# Tuning a nanobody against ribonuclease Z

The target is a bacterial ribonuclease Z, or possibly one domain of it. The site combines a helix rich in aromatic side chains, the strand at the start of the chain and a nearby loop.

Target sequence: MKIKNKDNYVILADEYDDINDFVSFLEYQIPVKFKGQNVVLNLLDYKALTLDQLIMFMKVNTKHRATKQSFVIVTNTVNPDEIPVELVVVPTLQEGEDVVEMEEIERDLGF

Starting nanobody: EVQLLESGGGLVQPGGSLRLSCAASGFTFENNDMSWVRQAPGKGPEWVSGIIIIGGLAYYARSVEGRFTISRDNSKNTLYLQMNSLRAEDTAVYYCAKEDYDDSGDYTDYFGHRGQGTLVTVSS

Co-folded model of the target and the binder:
Amino acid sequence: MKIKNKDNYVILADEYDDINDFVSFLEYQIPVKFKGQNVVLNLLDYKALTLDQLIMFMKVNTKHRATKQSFVIVTNTVNPDEIPVELVVVPTLQEGEDVVEMEEIERDLGF
Amino acid sequence: EVQLLESGGGLVQPGGSLRLSCAASGFTFENNDMSWVRQAPGKGPEWVSGIIIIGGLAYYARSVEGRFTISRDNSKNTLYLQMNSLRAEDTAVYYCAKEDYDDSGDYTDYFGHRGQGTLVTVSS
Repeated sequence: MKIKNKDNYVILADEYDDINDFVSFLEYQIPVKFKGQNVVLNLLDYKALTLDQLIMFMKVNTKHRATKQSFVIVTNTVNPDEIPVELVVVPTLQEGEDVVEMEEIERDLGF
Repeated sequence: EVQLLESGGGLVQPGGSLRLSCAASGFTFENNDMSWVRQAPGKGPEWVSGIIIIGGLAYYARSVEGRFTISRDNSKNTLYLQMNSLRAEDTAVYYCAKEDYDDSGDYTDYFGHRGQGTLVTVSS
């Protein structure tokens, strides 16, 4: 896993070709190591990511967002109309970072 | 300085077992989470297993769950990986890894501290 630390968030990128192992890793790492941090998950290296694979992140997404932290997925291979509303998915890293900054402003204002 | 030395690799038949060891020095071993990472020929690094100091929680990649067991002995500064029911796809160089913090603003390897590795070959 590659990591990029920012002031308000962390960008996590997988170098592995097995999405199932990455999901398992994050399900344990996010609640312990990235508690209290906003997360941008960079999946752009998965050139054929499917909806079923994207949905595997639902458990870690729900748990992390319940702590009032952002969890934003970056991928461009899944039809946006098919994505469950609980997942925040954007097609570029810049949009992922923008969503985190917007959500932090909304939280700071009490929304 | 952080030093990690992996050992216990070798040639084994499918269905066989191996136990890997990692001797750690240069840091307070008991205060650090530890992981095993592997790299198969021509592939990128793959996380295999980790152990967290809080509660001693062990966790695994789905590809090895039920076959591999991570453990640690803090009195010996040693991390272990028991590998059972080995398959050809487990063939890789196995690295003991410690997490590295970097606030440079660039992508870095999350497992930036690792040893030279030990080769595991699963072949008939």

Numbering runs sequentially along each chain, with no antibody scheme. All structures and outcomes here are computed predictions about the interface, and none is measured.

At the start, the binder's Trp47, Ile52, Tyr59, Tyr110 and Phe111 cover the target helix around Phe25, Tyr28, Gln29 and Val32. Binder Asp33 and Glu99 form salt bridges with target Lys33, while the CDR3 backbone hydrogen-bonds to target Met1 and Ile3. Each step makes two swaps in the incumbent, meaning the best design so far, so neither swap can take sole credit or blame.

## CDR2 and CDR3 along the helix

Step 1 makes Y59F in CDR2 and D109Y in CDR3. Predicted affinity stands above that of the starting design. Without its hydroxyl, binder residue 59 loses a hydrogen bond to target Gln29, and it leaves Phe25 to sit against Tyr28 and Val32. Binder Asp109 only grazes target Met1 and Lys2, whereas Tyr109 rests on Glu15.

The pose also shifts, taking binder Trp47 off target Tyr16 and onto Ser24 and Tyr28. More aromatic packing plausibly outweighs the lost polar contacts. Both swaps carry forward.

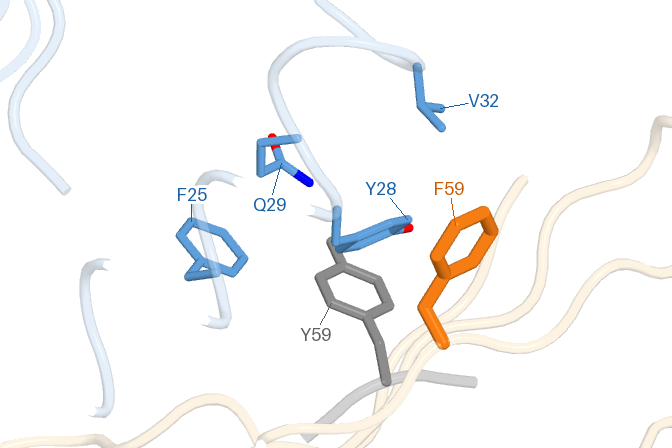
Y59F, with the old side chain in gray, the new one in orange, and target Phe25, Tyr28, Gln29 and Val32 in blue. Throughout, dashed lines are the polar contacts of just the one model drawn; the description keeps to bonds found in a majority of the models.

Step 2 brings Y101W and G105R into CDR3, and the binder is expected to bind far less readily. Binder Tyr101 nestles against target Ile3, Lys33 and Phe34 and hydrogen-bonds to Gln29, while binder Gly105 has no steady contact. The variant has no reliable pose from which to read new contacts. The larger ring may fit badly, or the loop may need glycine's flexibility. The incumbent stays.

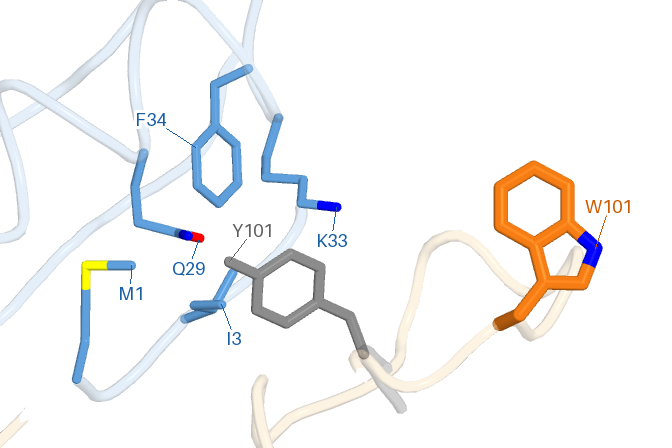
Y101W laid onto the earlier design's pose, near target Ile3, Gln29, Lys33 and Phe34.

Step 3 pairs I52L with Y110F. Modelled target engagement is sharply reduced. In the incumbent, binder Ile52 lies against target Tyr28 and Val32, and binder Tyr110 against target Phe25. Both replacements could in principle supply similar packing, so these contacts don't explain why the variant cannot be placed with confidence. Neither swap is kept.

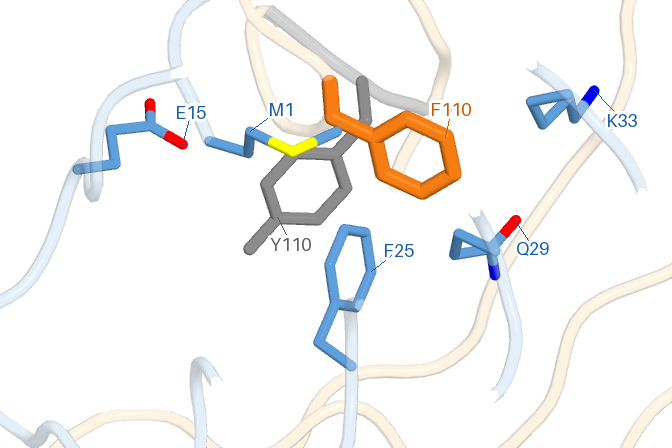
Y110F among target Met1, Glu15, Phe25, Gln29 and Lys33.

Step 4, E99I with F111I in CDR3, is predicted to leave a much poorer binder. Binder Glu99 hydrogen-bonds to target Tyr28 and pairs with the charge of Lys33, and isoleucine can do neither. At binder position 111, a branched aliphatic group replaces the ring that meets target Phe25. Either loss could account for the uncertain pose, and the incumbent holds.

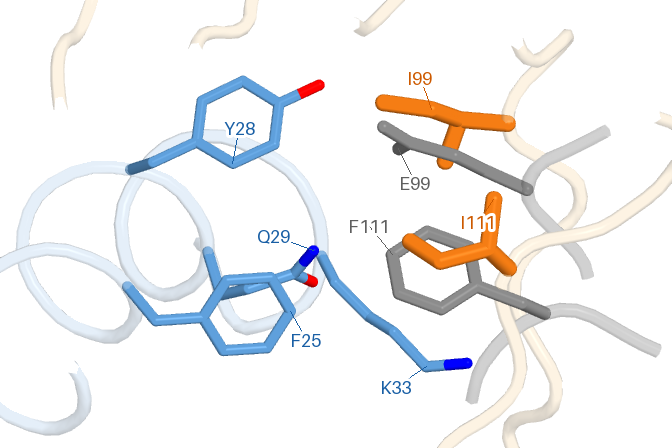
E99I and F111I beside target Phe25, Tyr28, Gln29 and Lys33.

Step 5 makes Y109H and Y110K. Computed affinity stands far below the incumbent's. These neighbouring binder tyrosines rest on target Glu15 and Phe25, respectively. Histidine offers a smaller ring, and lysine brings a flexible, charged chain to an aromatic surface, which probably weakens the packing. No convincing pose emerges, and both swaps are dropped.

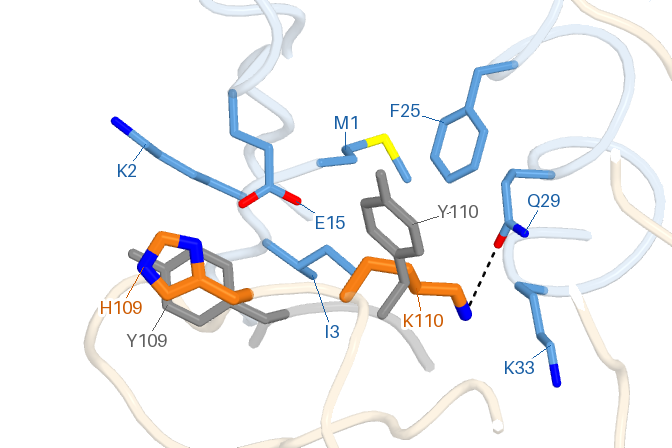
Y109H and Y110K near target Met1, Lys2, Glu15 and Phe25.

## Around target Lys33 and the N-terminal strand

Step 6 combines D33A in CDR1 with D106S in CDR3, and the binder is predicted to bind much less readily. Alanine removes the carboxylate that binder Asp33 offers to target Lys33. Binder Asp106 only brushes target Ile3 and Lys4, so the salt bridge is the more obvious suspect, though there is no trustworthy new pose to check. The incumbent is unchanged.

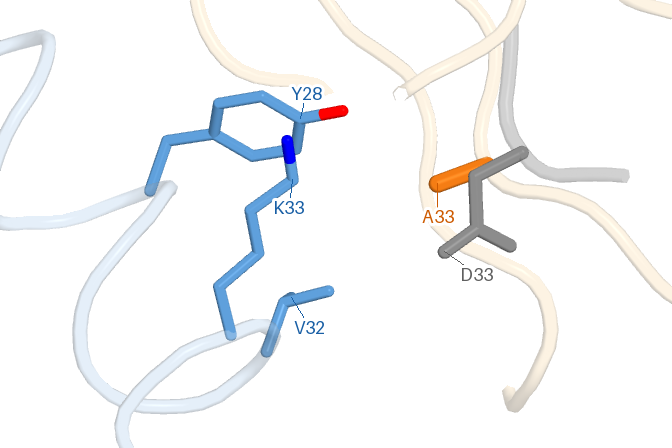
D33A next to target Tyr28, Val32 and Lys33.

Step 7 introduces Y109K and Y110R. Predicted engagement falls steeply. The binder again gives up the rings that meet target Glu15 and Phe25, and its placement becomes unreliable. Lysine could in principle pair with that glutamate, but two long cations seem a poor substitute for flat aromatic surfaces, particularly with target Lys2 nearby. The pair is discarded.

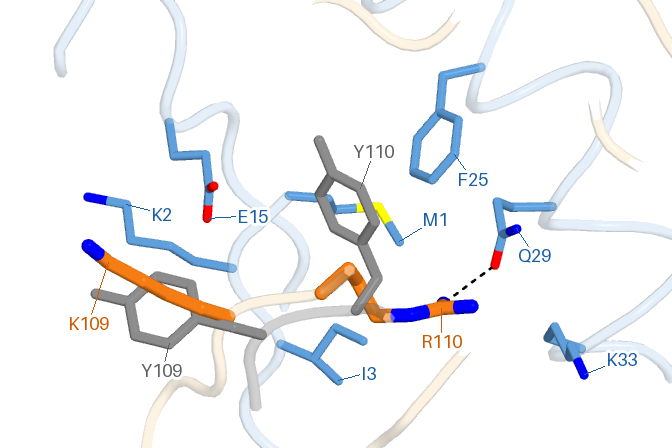
Y109K and Y110R with target Met1, Lys2, Glu15 and Phe25.

Step 8, D33A with T108I, is predicted to give a far poorer binder than the incumbent. The bridge from binder Asp33 to target Lys33 is removed again. Binder Thr108 bonds to target Ile3 backbone to backbone, which isoleucine could also do, so any harm there is probably indirect. The pose is unresolved, and neither swap stays.

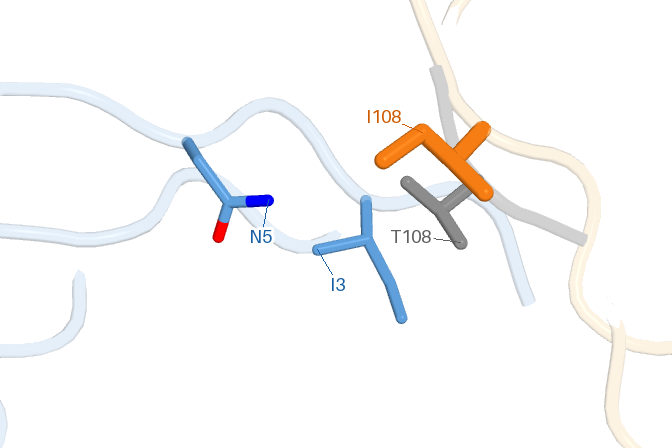
T108I alongside target Ile3 and Asn5.

Step 9 makes E99G and T108S. Modelled affinity ends up far below the incumbent's. Glycine deletes the binder side chain that holds target Tyr28 and Lys33. Serine keeps threonine's hydroxyl but lacks the branching that favors an extended backbone, potentially useful opposite target Ile3. A looser CDR3 would fit the lack of a clear pose. The incumbent remains.

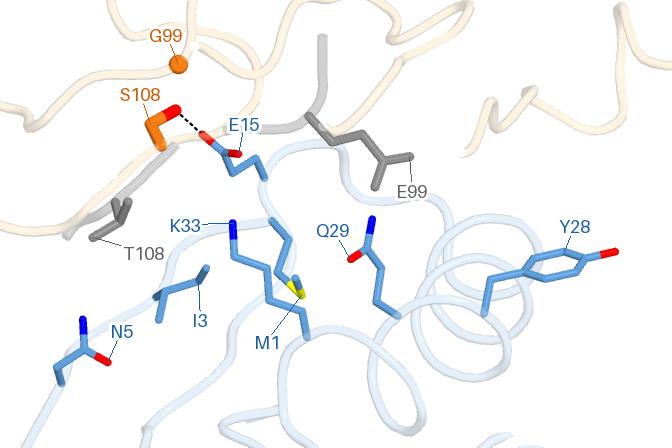
E99G and T108S near target Ile3, Tyr28, Gln29 and Lys33.

Step 10 joins I51F in CDR2 to D106N, and the binder is expected to bind far less readily. Binder Ile51 hardly reaches target Tyr28, and binder Asp106 only skims target Ile3 and Lys4, so the contacts don't explain the loss of a dependable pose. Phenylalanine might crowd the nanobody's own fold, or the aspartate's charge might matter at a distance. Both swaps are set aside.

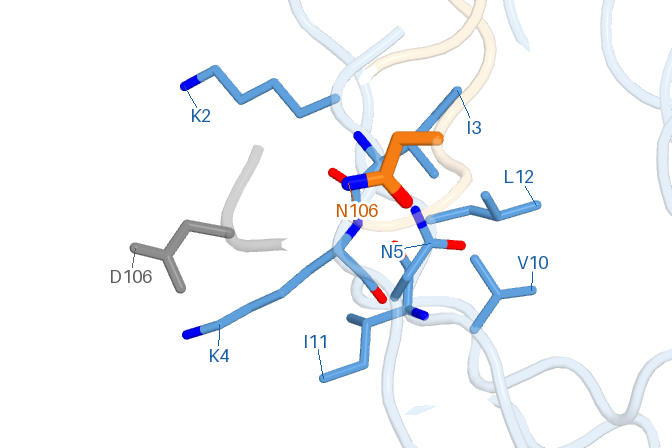
D106N laid onto the earlier design's pose, by target Lys2, Ile3, Lys4 and Asn5.

Step 11 tries D33L and D106V. Computed engagement is greatly reduced. Leucine could lie along target Lys33, but it cannot replace the salt bridge made by binder Asp33. Valine removes a second negative charge, this one near target Lys4. The variant has no settled pose, which suggests that hydrophobic bulk does not compensate for these acids. The incumbent stands.

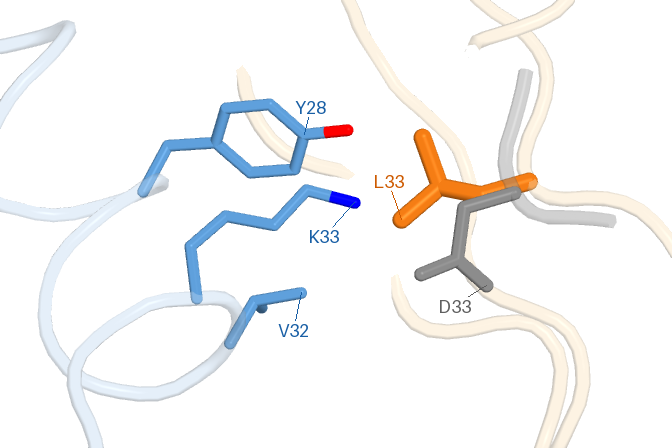
D33L facing target Tyr28, Val32 and Lys33.

Step 12, E99K with D103R, is predicted to make a much weaker binder. Both swaps reverse a charge in CDR3. Binder Asp103 has only a glancing contact with target Asn5, but binder Glu99 pairs with target Lys33, so lysine there probably turns attraction into repulsion. No credible complex results, and neither swap is retained.

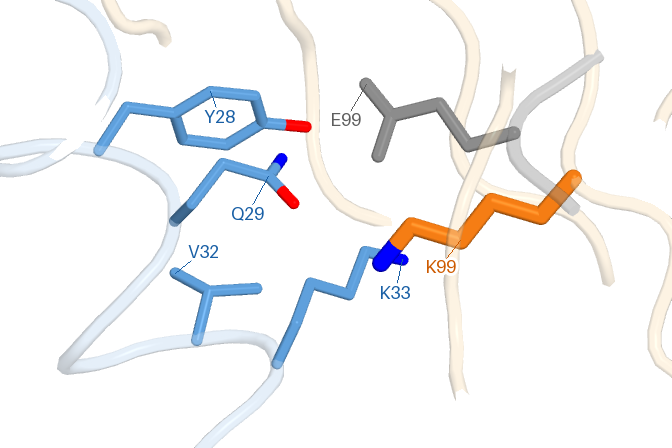
E99K laid onto the earlier design's pose, beside target Tyr28, Gln29, Val32 and Lys33.

## The CDR3 loop and the CDR2 face

Step 13 makes T108W and F111M. Predicted affinity sits far beneath the incumbent's. Tryptophan adds considerable bulk where the binder backbone pairs with target Ile3, and methionine replaces the ring against target Phe25 with a flexible chain. Crowding and lost aromatic packing are both plausible, but the pose is too uncertain to tell. The incumbent carries on.

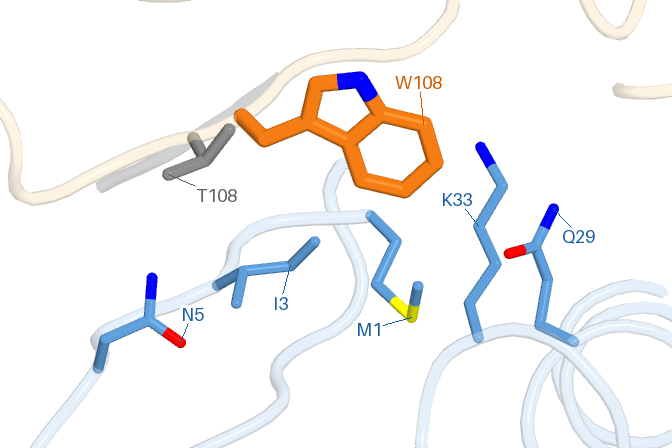
T108W among target Met1, Ile3, Asn5, Gln29 and Lys33.

Step 14 brings G105S and D106Y, and the modelled binder binds much less readily. Binder Gly105 makes no lasting contact, and binder Asp106 is at the fringe of target Ile3 and Lys4, so direct contacts don't account for the doubtful pose. Glycine and aspartate often support tight turns, and the swaps may distort the loop. Neither goes forward.

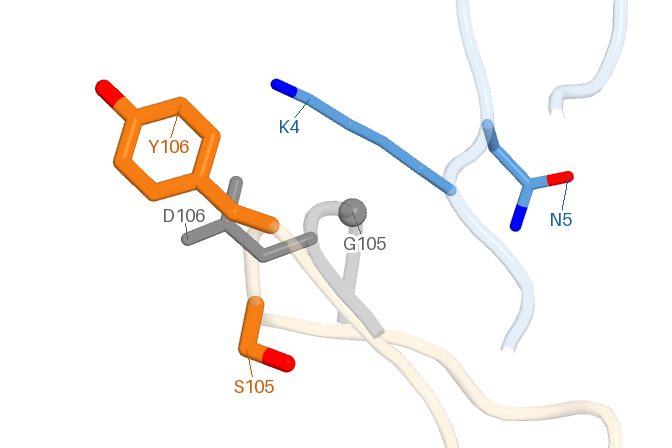
G105S and D106Y close to target Lys4 and Asn5.

Step 15 pairs F59V with Y107D. Predicted engagement drops heavily. Binder Phe59 covers target Tyr28 and Val32, which the shorter valine may struggle to reach. Binder Tyr107 lies on target Lys2 and Ile3, and although aspartate might attract the lysine, it offers little packing surface. With both rings gone, the binder has no well-defined placement, and the incumbent is kept.

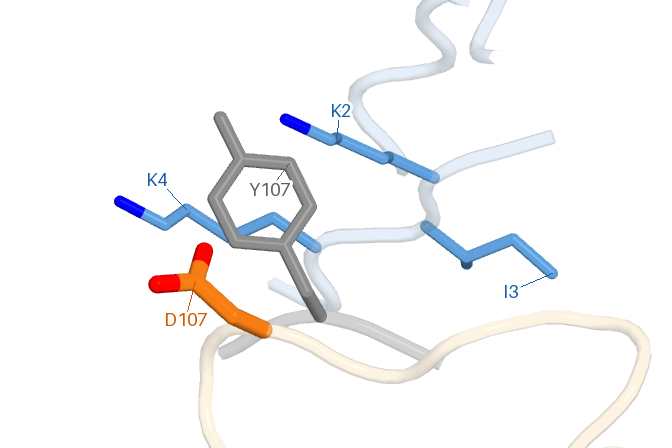
Y107D against target Lys2, Ile3 and Lys4.

Step 16, I52W with Y101H, is predicted to leave a far better binder than the incumbent. Where binder Ile52 touches target Tyr28 and Val32, Trp52 also reaches Gln29 and Lys33 and hydrogen-bonds to Gln29. Binder His101 has no steady contact, giving up the tyrosine's packing on target Ile3, Lys33 and Phe34 and its bond to Gln29. The indole, with its broad face and polar NH, appears to take over part of that role.

The pose shifts as well. Binder Val37 meets target Tyr16, binder Phe59 trades target Val32 for Phe25, and binder Tyr110 regains a backbone hydrogen bond with target Met1. Binder Glu46 stops packing against target Asp21, and binder Arg62 loses a backbone hydrogen bond to target Ser24. The smaller histidine may help permit this rearrangement. Both swaps enter the new incumbent.

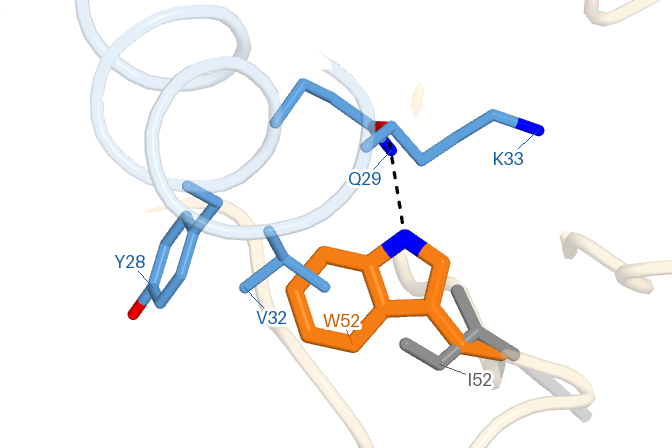
I52W with the old binder laid onto the new pose, beside target Tyr28, Gln29, Val32 and Lys33.

Step 17 makes D106I and Y107D. Computed affinity stands far below the new incumbent's. Binder Tyr107 now leans on target Lys4, while binder Asp106 still scarcely meets the strand. The swaps move the negative charge along by one residue and remove the ring, leaving no secure pose. As in step 15, lost packing may matter more than any attraction to a lysine. Neither swap is adopted.

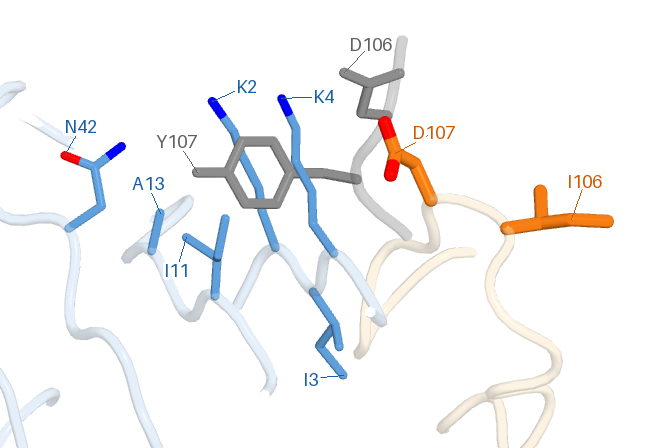
D106I and Y107D near target Lys2, Ile3, Lys4 and Ile11.

## The whole interface

The best design overall carries I52W, Y59F, Y101H and D109Y. It is predicted to bind far better than the start, and its interface is modelled with confidence.

Final nanobody: EVQLLESGGGLVQPGGSLRLSCAASGFTFENNDMSWVRQAPGKGPEWVSGIWIIGGLAFYARSVEGRFTISRDNSKNTLYLQMNSLRAEDTAVYYCAKEDHDDSGDYTYYFGHRGQGTLVTVSS

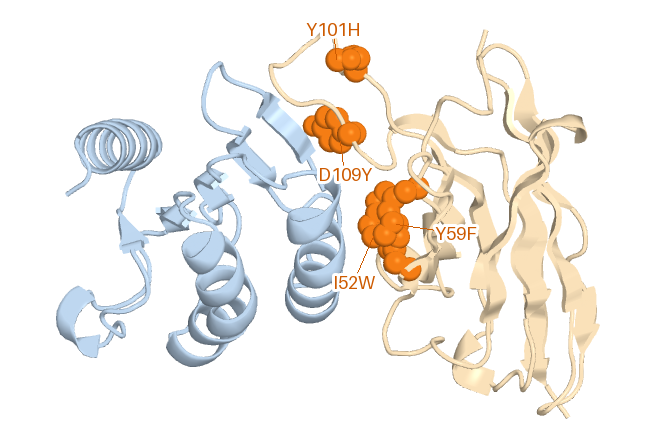
The final complex, with the target in pale blue, the binder in pale orange and the side chains that differ from the start as orange spheres.

The predictions favor aromatic cover for the target helix. Binder Trp47 and Phe59 lie on target Phe25 and Tyr28, while binder Trp52 and Tyr110 combine packing with hydrogen bonds to target Gln29. On the target loop, Glu15 is met by binder Tyr109 and Phe111, and target Tyr16 by binder Val37, Pro45 and Phe111. With Trp52 present, binder position 101 needs no steady contact of its own.

They also favor matched charges, with binder Asp33 opposite target Lys33 and binder Arg62 opposite target Glu27. An acid at binder position 99 looks worth keeping, although its salt bridge is not among the final contacts. Along the strand, the backbones of binder Thr108 and Tyr110 pair with target Ile3 and Met1, and the ring of binder Tyr107 rests on target Lys4.

With the caveat that every swap is tested in a pair, the predictions argue against neutralizing or reversing the binder's acids near target Lys33, and against removing the rings at binder positions 59, 107 and 109 to 111. Binder Gly105 and Asp106 also deserve caution: they make little contact, yet every variant that changes either is predicted to bind far worse.